Biochemist: An isoleucine near the end of the target's sequence stands out, because the binder approaches it from several strands. The target is CcmA, a cell shape determination protein from an unclassified Rhodobacter.

Target sequence: MINVDDSFTVLGTNVTFEANIKSKSGISIIGTLQGDVDATEISASAGSHVQGDIKALIAELHGSVTGNIHAGLVRVFPTAVIDGDIHCASLSVLPGSVLNGKIIIKGDPKEPAFA

Starting minibinder: SYLKRERLYDENGDVFLEITIDDDGTVNILYLGDDPDRVTVLPFQMDDDGNVKIYDDDDDDGEPLLESTAADEDQ

The two are predicted to dock like this:
């Protein structure tokens, strides 16, 4: 488990990171993460790969995710490939993306711990 | 604005979910209800050409709740 208590964390280009990550703020994933991520805001860049579950208030996804997503708001951008289910209250899916799974809508899917 | 819209209503006639597809093909799904226990499951298909089909999980054999194709936006 890697804990981050500052504003934004970037997992760098061409890096595979094998860990579960928890952040009190935002995280930017540019490389490959094998593990779960839990943050207030998650941004997965085009070409990134997340193999694990995502928990956030806001998830902005340009890369691929294999696993389930739990967020208040999810935005899926044209380069994204999502293989799993999306649990959210608000979803935007831009054309060009690929989604394989179900969308599960609930008004308050999860509140992360503030800290 | 949006190209297509579907709204789901509860037993009291109050809207609890809205699905829209904008004229650029963006799909927006928003929970509008106030029941914290309501869960809506929507099988979702979108390919990289912008074709979209959204279904109600209870009716796998039925028509999509909402669908759009890239050809419809050109015509």
């Amino acid at each position: 488990m890697i804990n981050v208590d500052d504003s934004f964390t970037v997992l760098g280009t061409n890096v595979t990171f094998e860990a579960n990550i928890k952040s009190k703020s935002g995280i930017s994933i540019i490389g490959t993460l094998q593990g779960d991520v839990d943050a207030t805001e998650i941004s997965a860049s085009a070409g990134s790969h997340v193999q694990g579950d995502i928990k956030a208030l806001i998830a902005e996804l340009h890369g691929s995710v294999t696993g389930n997503i739990h967020a208040g708001l999810v935005r899926v951008f044209p380069t994204a490939v999502i293989d799993g289910d999306i649990h959210c209250a608000s979803l935007s899916v831009l054309p060009g993306s690929v989604l394989n799974g179900k969308i599960i809508i609930k008004g308050d899917p999860k509140e992360p711990a503030f800290a | 604005s949006y190209l297509k819209r579907e709204r789901l209503y509860d037993e009291n006639g109050d809207v609890f979910l809205e699905i829209t597809i904008d004229d650029d093909g963006t799909v927006n799904i928003l929970y509008l209800g106030d029941d914290p226990d309501r869960v809506t499951v929507l099988p979702f298909q979108m390919d990289d050409d912008g074709n979209v089909k959204i279904y109600d999980d209870d009716d796998d054999d039925g028509e999509p709740l909402l669908e759009s194709t890239a050809a419809d936006e050109d015509q």

Structural biologist: That is the target's Ile105. Binder strand 3 forms backbone hydrogen bonds with target Ala89, Leu91 and Val93, while strand 4 pairs with Ile103 and Ile105. All structures and outcomes here are computed, with no affinity measured.

Biochemist: What does Pro43Ser do in binder strand 4?

Structural biologist: It is predicted to boost binding greatly, and this mutant becomes the working design. Pro43 has no steady contact, and serine only grazes target Lys102. Elsewhere, binder Asp57 gains packing and a salt bridge with Lys102, while Met46 loses target Ser97. Replacing proline restores a backbone NH and may let the strand settle better.

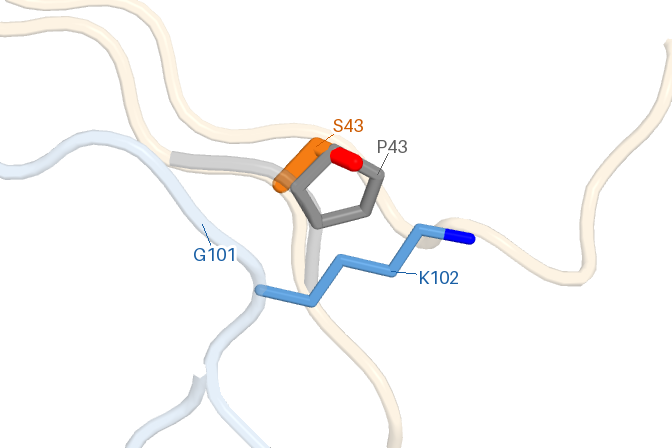
Pro43Ser near target Gly101 and Lys102, with the old side chain gray, the new one orange and target residues blue. Each close-up shows one of several predicted models, with close polar atoms joined by dashes; some don't hold up in repeat predictions, and the text doesn't count them.

Biochemist: And Ile21Val, Leu30Asn and Asp58Glu together?

Structural biologist: They are predicted to boost binding, so all three join the working design. On strand 3, leucine's packing against target Ser90 gives way to a hydrogen bond from asparagine, a reasonable partner for serine. Binder positions 21 and 58 have no steady contact before or after, but the credit cannot be divided.

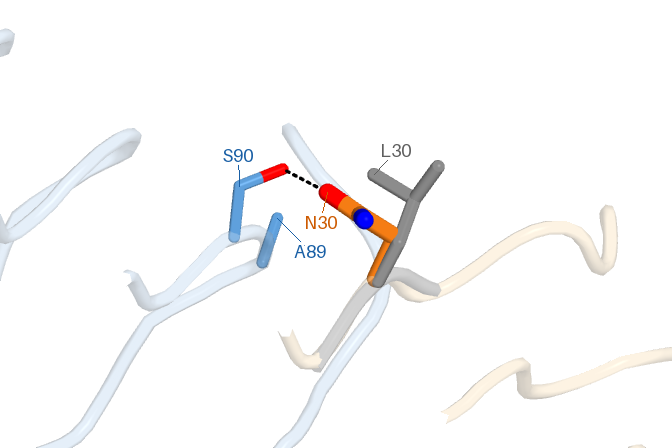
Leu30Asn beside target Ala89 and Ser90.

Biochemist: How about Pro36Gln, in a binder loop?

Structural biologist: It is predicted to diminish binding sharply and is dropped. Pro36 only brushes target Lys106, yet the mutant has no reliable docked arrangement. So small a contact hardly explains that; perhaps proline's rigidity shapes the loop leading into strand 4.

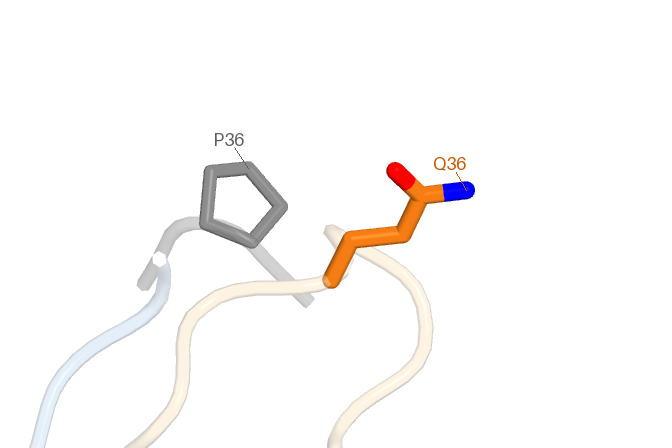
Pro36Gln laid onto the working design's pose, with no target residue close enough to draw.

Biochemist: What comes of Asp24Val with Asn28Thr?

Structural biologist: Predicted binding is about the same, and the working design stands. Either residue at binder loop position 24 skims target Pro95. On strand 3, Thr28 gives up asparagine's hydrogen bond to target Ser92 and lightly touches Leu91 and Ser92, so that bond seems dispensable in this pairing.

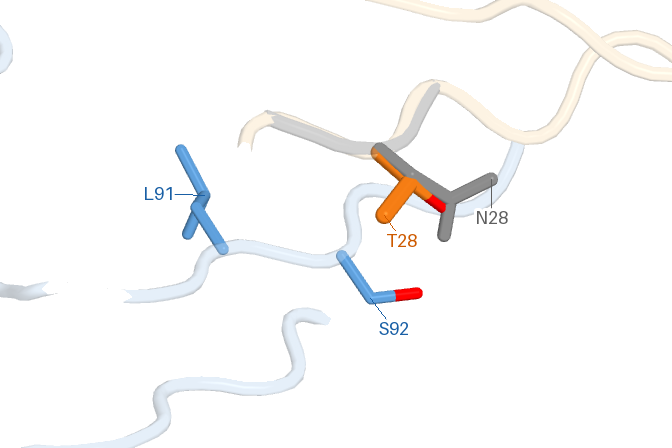
Asn28Thr beside target Leu91 and Ser92.

Biochemist: Suppose we combine Ile29Ser, Asn30Leu and Phe44Ile?

Structural biologist: That is predicted to diminish binding severely, and none is kept. In the working design, Ile29 packs against target Leu91 and Ile105, Asn30 bonds to Ser90, and Phe44 covers Val93, Leu99 and Ile103. The mutant cannot be placed with confidence. A small polar serine would suit the greasy surroundings of position 29 poorly, though it is not tested alone.

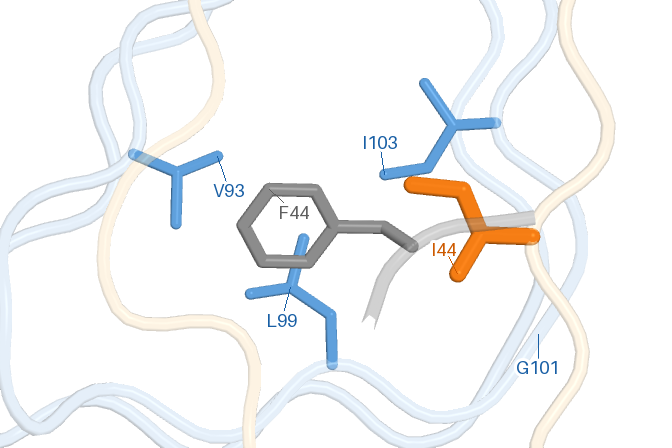
Phe44Ile with target Val93, Leu99, Gly101 and Ile103.

Biochemist: What about Asp24Ser, Ile29Val and Leu42Phe?

Structural biologist: This mutant is predicted to diminish binding and is set aside. Ser24 still grazes target Pro95, and Val29 retains its backbone bond to Leu91 and its packing on Leu91 and Ile105. Phe42 keeps the backbone bond to Ile103 and adds packing on Ile105, while binder Phe44 gains Leu91 and Met46 gains Val93. The contacts don't explain the decline, though a shorter side chain at 29 or a bulkier one at 42 may fit less snugly.

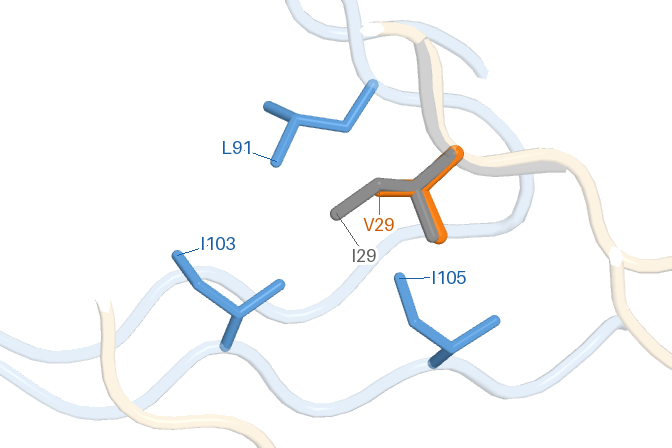
Ile29Val with target Leu91, Ile103 and Ile105.

Biochemist: And Leu17Ala alone, in strand 2?

Structural biologist: It is predicted to diminish binding, so leucine stays. Leu17 packs against target Ile105, whereas alanine makes no steady contact. Binder Ile29 picks up Ile103, but that apparently cannot replace the lost hydrophobic cover.

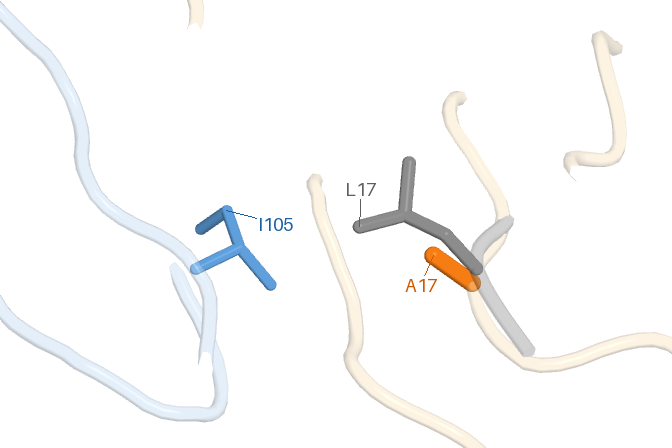
Leu17Ala and target Ile105.

Biochemist: What if Asp59Asn accompanies Leu17Ala?

Structural biologist: The pair is also predicted to diminish binding and is discarded. Again position 17 loses target Ile105 and Ile29 gains Ile103. Binder loop position 59 has no steady contact either way, and removing its charge brings no rescue.

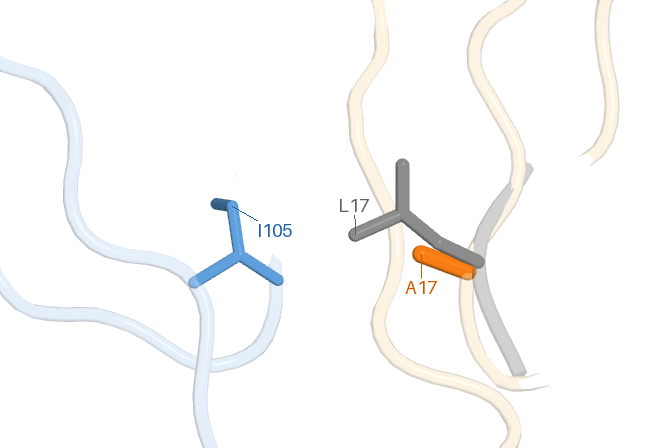
Leu17Ala and target Ile105, in the mutant that includes Asp59Asn.

Biochemist: Where do Arg38His, Val39Ile and Phe44Ile leave us?

Structural biologist: With little change in predicted binding, and the same working design. His38 keeps arginine's faint contacts with target Ile105 and Lys106 but not Gly107. Ile39 trades packing on Lys106 for glancing contacts from Ile104 to Lys106. Ile44 holds Leu99 and Ile103 but releases Val93, which binder Met46 takes up. Phe44Ile is tolerable here, so it is unlikely to explain the earlier loss of the pose by itself.

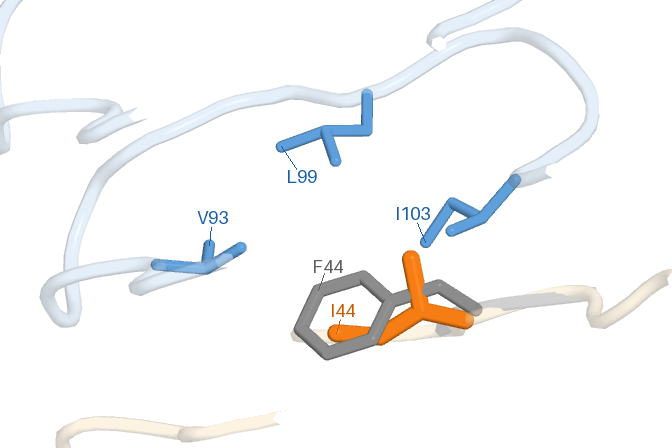
Phe44Ile with target Val93, Leu99 and Ile103.

Biochemist: How do Tyr31Trp and Thr40Val fare?

Structural biologist: They leave predicted binding essentially unchanged and are not adopted. Like tyrosine, Trp31 bonds through its backbone to target Ala89 and packs on Ala89, Ile105, Lys106 and Gly107. Val40 preserves the backbone bond to Ile105. An aromatic ring and a beta-branched residue remain in place, which probably explains the tolerance.

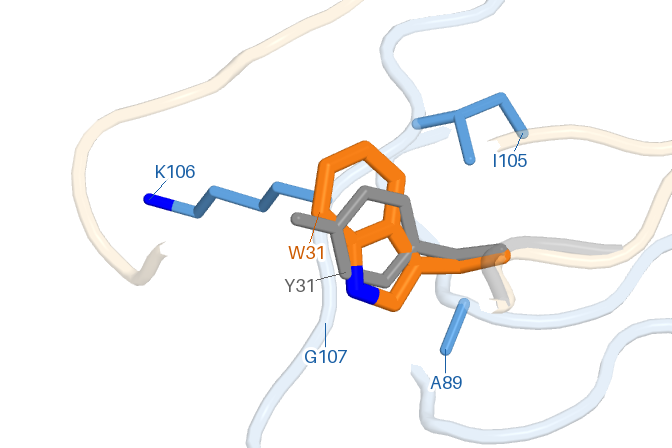
Tyr31Trp with target Ala89, Ile105, Lys106 and Gly107.

Biochemist: And Asp57Leu with Ser68Tyr?

Structural biologist: This pair is predicted to boost binding and enters the working design. From its loop, Leu57 still packs on target Lys102, although the salt bridge is gone. Lysine's long hydrocarbon stem can suit a nonpolar neighbor. Position 68, in binder strand 6, has no steady contact before or after, but an indirect contribution remains possible.

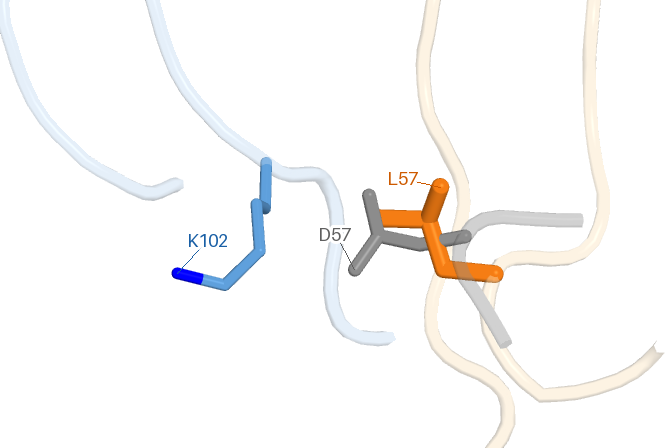
Asp57Leu beside target Lys102.

Biochemist: What happens with Asn30Phe, Phe44Lys and Leu57Ile?

Structural biologist: Predicted binding holds roughly level, so the working design remains. Phe30 packs on target Ser90 in place of the hydrogen bond, and Ile57 maintains the packing on Lys102. Lys44 loses Leu99 and only skims Val93 and Ile103. Binder Ile29 gains Ile103, and Met46 loses Pro95. Effects may offset one another, but neither Asn30 nor Phe44 looks indispensable.

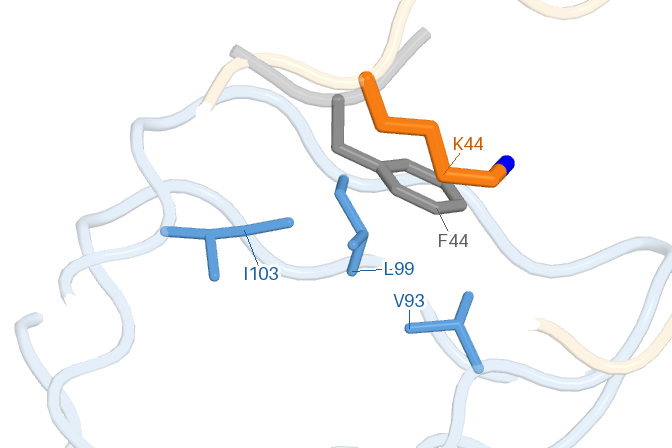
Phe44Lys with target Val93, Leu99 and Ile103.

Biochemist: What does Tyr31Pro do in strand 3?

Structural biologist: It is predicted to diminish binding, and tyrosine is retained. Proline packs on target Ala89, Ser90 and Pro109, but loses the backbone bond to Ala89 and the packing on Ile105 and Gly107. It has neither a backbone NH nor an aromatic ring's reach, and either lack could matter, since tryptophan has both.

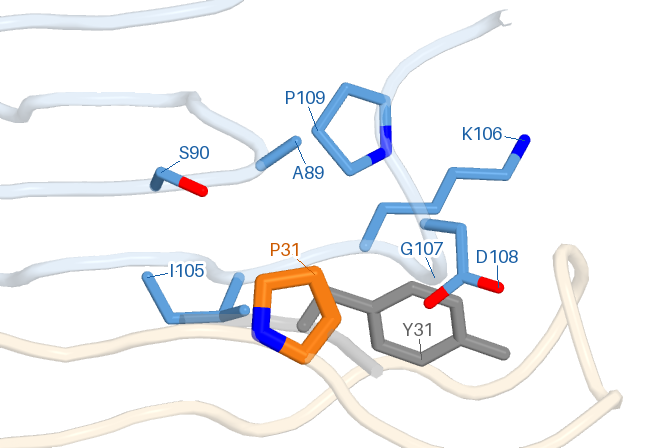
Tyr31Pro with target Ala89, Ser90 and the stretch from Ile105 to Pro109.

Biochemist: How about Leu17Ile and Leu65Ile?

Structural biologist: They make no appreciable difference to predicted binding and are not carried forward. Ile17 packs on target Ile105 as leucine does, and position 65 in strand 6 has no steady contact in either form. Given the alanine result, hydrophobic bulk at 17 seems to matter more than branching.

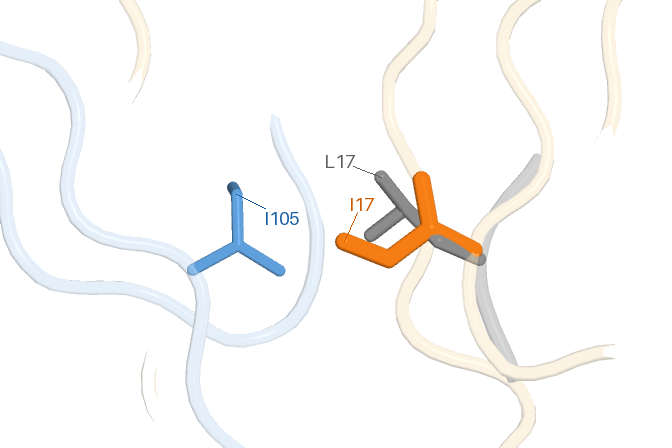
Leu17Ile and target Ile105.

Biochemist: And Leu17Ile with Ser43Asp and Thr69Asn?

Structural biologist: That combination is predicted to diminish binding and is left behind. Ile17 still meets target Ile105. Asp43 grazes Gly101 where serine has no steady contact, and loop position 69 has none either way. Binder Met46 shifts from Pro95 to Val93. Since Ile17 is tolerated in the previous mutant, suspicion falls on the other substitutions. Aspartate favors strands poorly, but its role is not isolated.

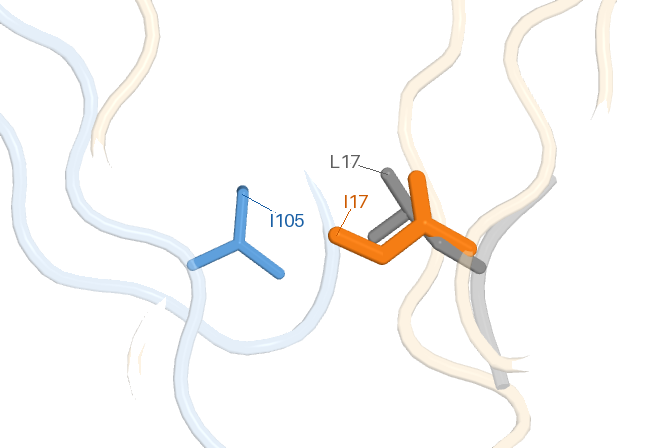
Leu17Ile and target Ile105, in the mutant that includes Ser43Asp and Thr69Asn.

Biochemist: What of Asn28Asp, Thr40Met and Phe44Val?

Structural biologist: Binding is predicted to stay much as it is, and so the working design stays too. Asp28 keeps the hydrogen bond to target Ser92, and Met40 the backbone bond to Ile105. Val44 packs on Leu99 and Ile103 but loses Val93, which binder Met46 again covers, perhaps compensating for the smaller side chain.

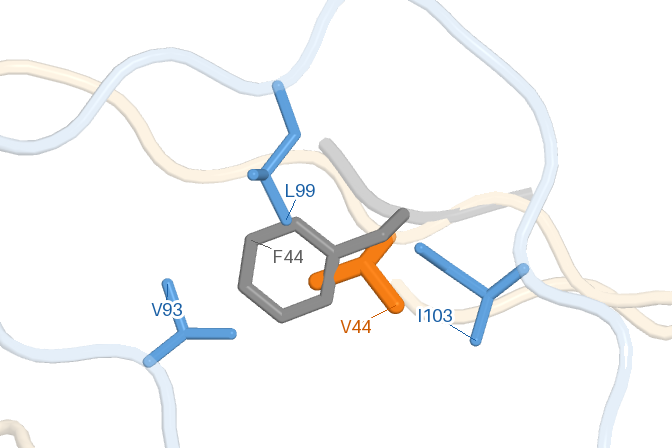
Phe44Val with target Val93, Leu99 and Ile103.

Biochemist: And Val27Gln, Ile29Met and Thr40Tyr?

Structural biologist: They are predicted to diminish binding drastically and are rejected. The original residues make backbone bonds to target Val93, Leu91 and Ile105, respectively, with Ile29 also packing on Leu91 and Ile105. No dependable pose emerges for the mutant. Removing beta-branched residues from both pairing strands may unsettle them, although position 40 accepts methionine and no single substitution can be blamed.

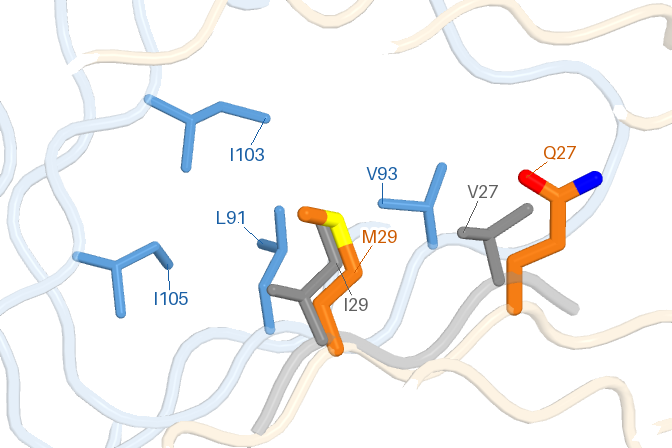
Ile29Met and Val27Gln with target Leu91, Val93, Ile103 and Ile105.

Biochemist: Which design is best overall?

Structural biologist: The one carrying Ile21Val, Leu30Asn, Pro43Ser, Asp57Leu, Asp58Glu and Ser68Tyr. It has a confidently modelled interface and is predicted to bind far better than the start.

Final sequence: SYLKRERLYDENGDVFLEITVDDDGTVNINYLGDDPDRVTVLSFQMDDDGNVKIYDLEDDDGEPLLEYTAADEDQ

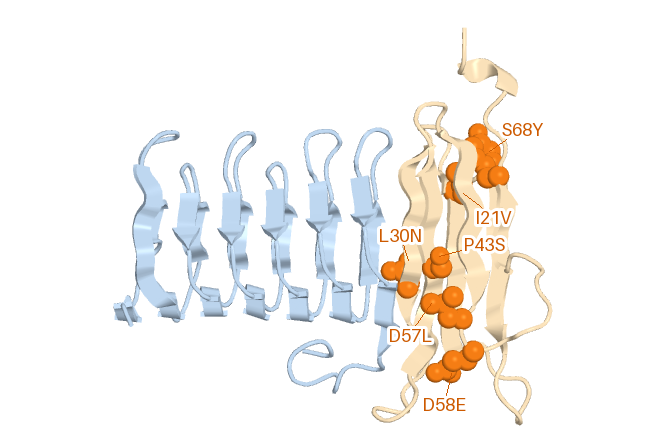
The final complex, with the target pale blue, the binder pale orange and side chains that differ from the start as orange spheres.

Biochemist: So what does this target want from a binder?

Structural biologist: The predictions favor backbone pairing along both target strands: binder positions 27, 29 and 31 with Val93, Leu91 and Ala89, and positions 40 and 42 with Ile105 and Ile103. Around target Ile105 they favor leucine or isoleucine at 17, an aromatic ring at 31, and isoleucine at 29, where every replacement, always alongside other substitutions, accompanies weaker predicted binding.

They also favor serine at 43, proline at 36 and, less certainly, a nonpolar residue at 57 against target Lys102. Binder positions 28, 30, 40 and 44 accept varied side chains in some combinations. They disfavor proline at 31 or 43, alanine at 17, glutamine at 36, and replacing the branched residues at 27, 29 and 40 all at once.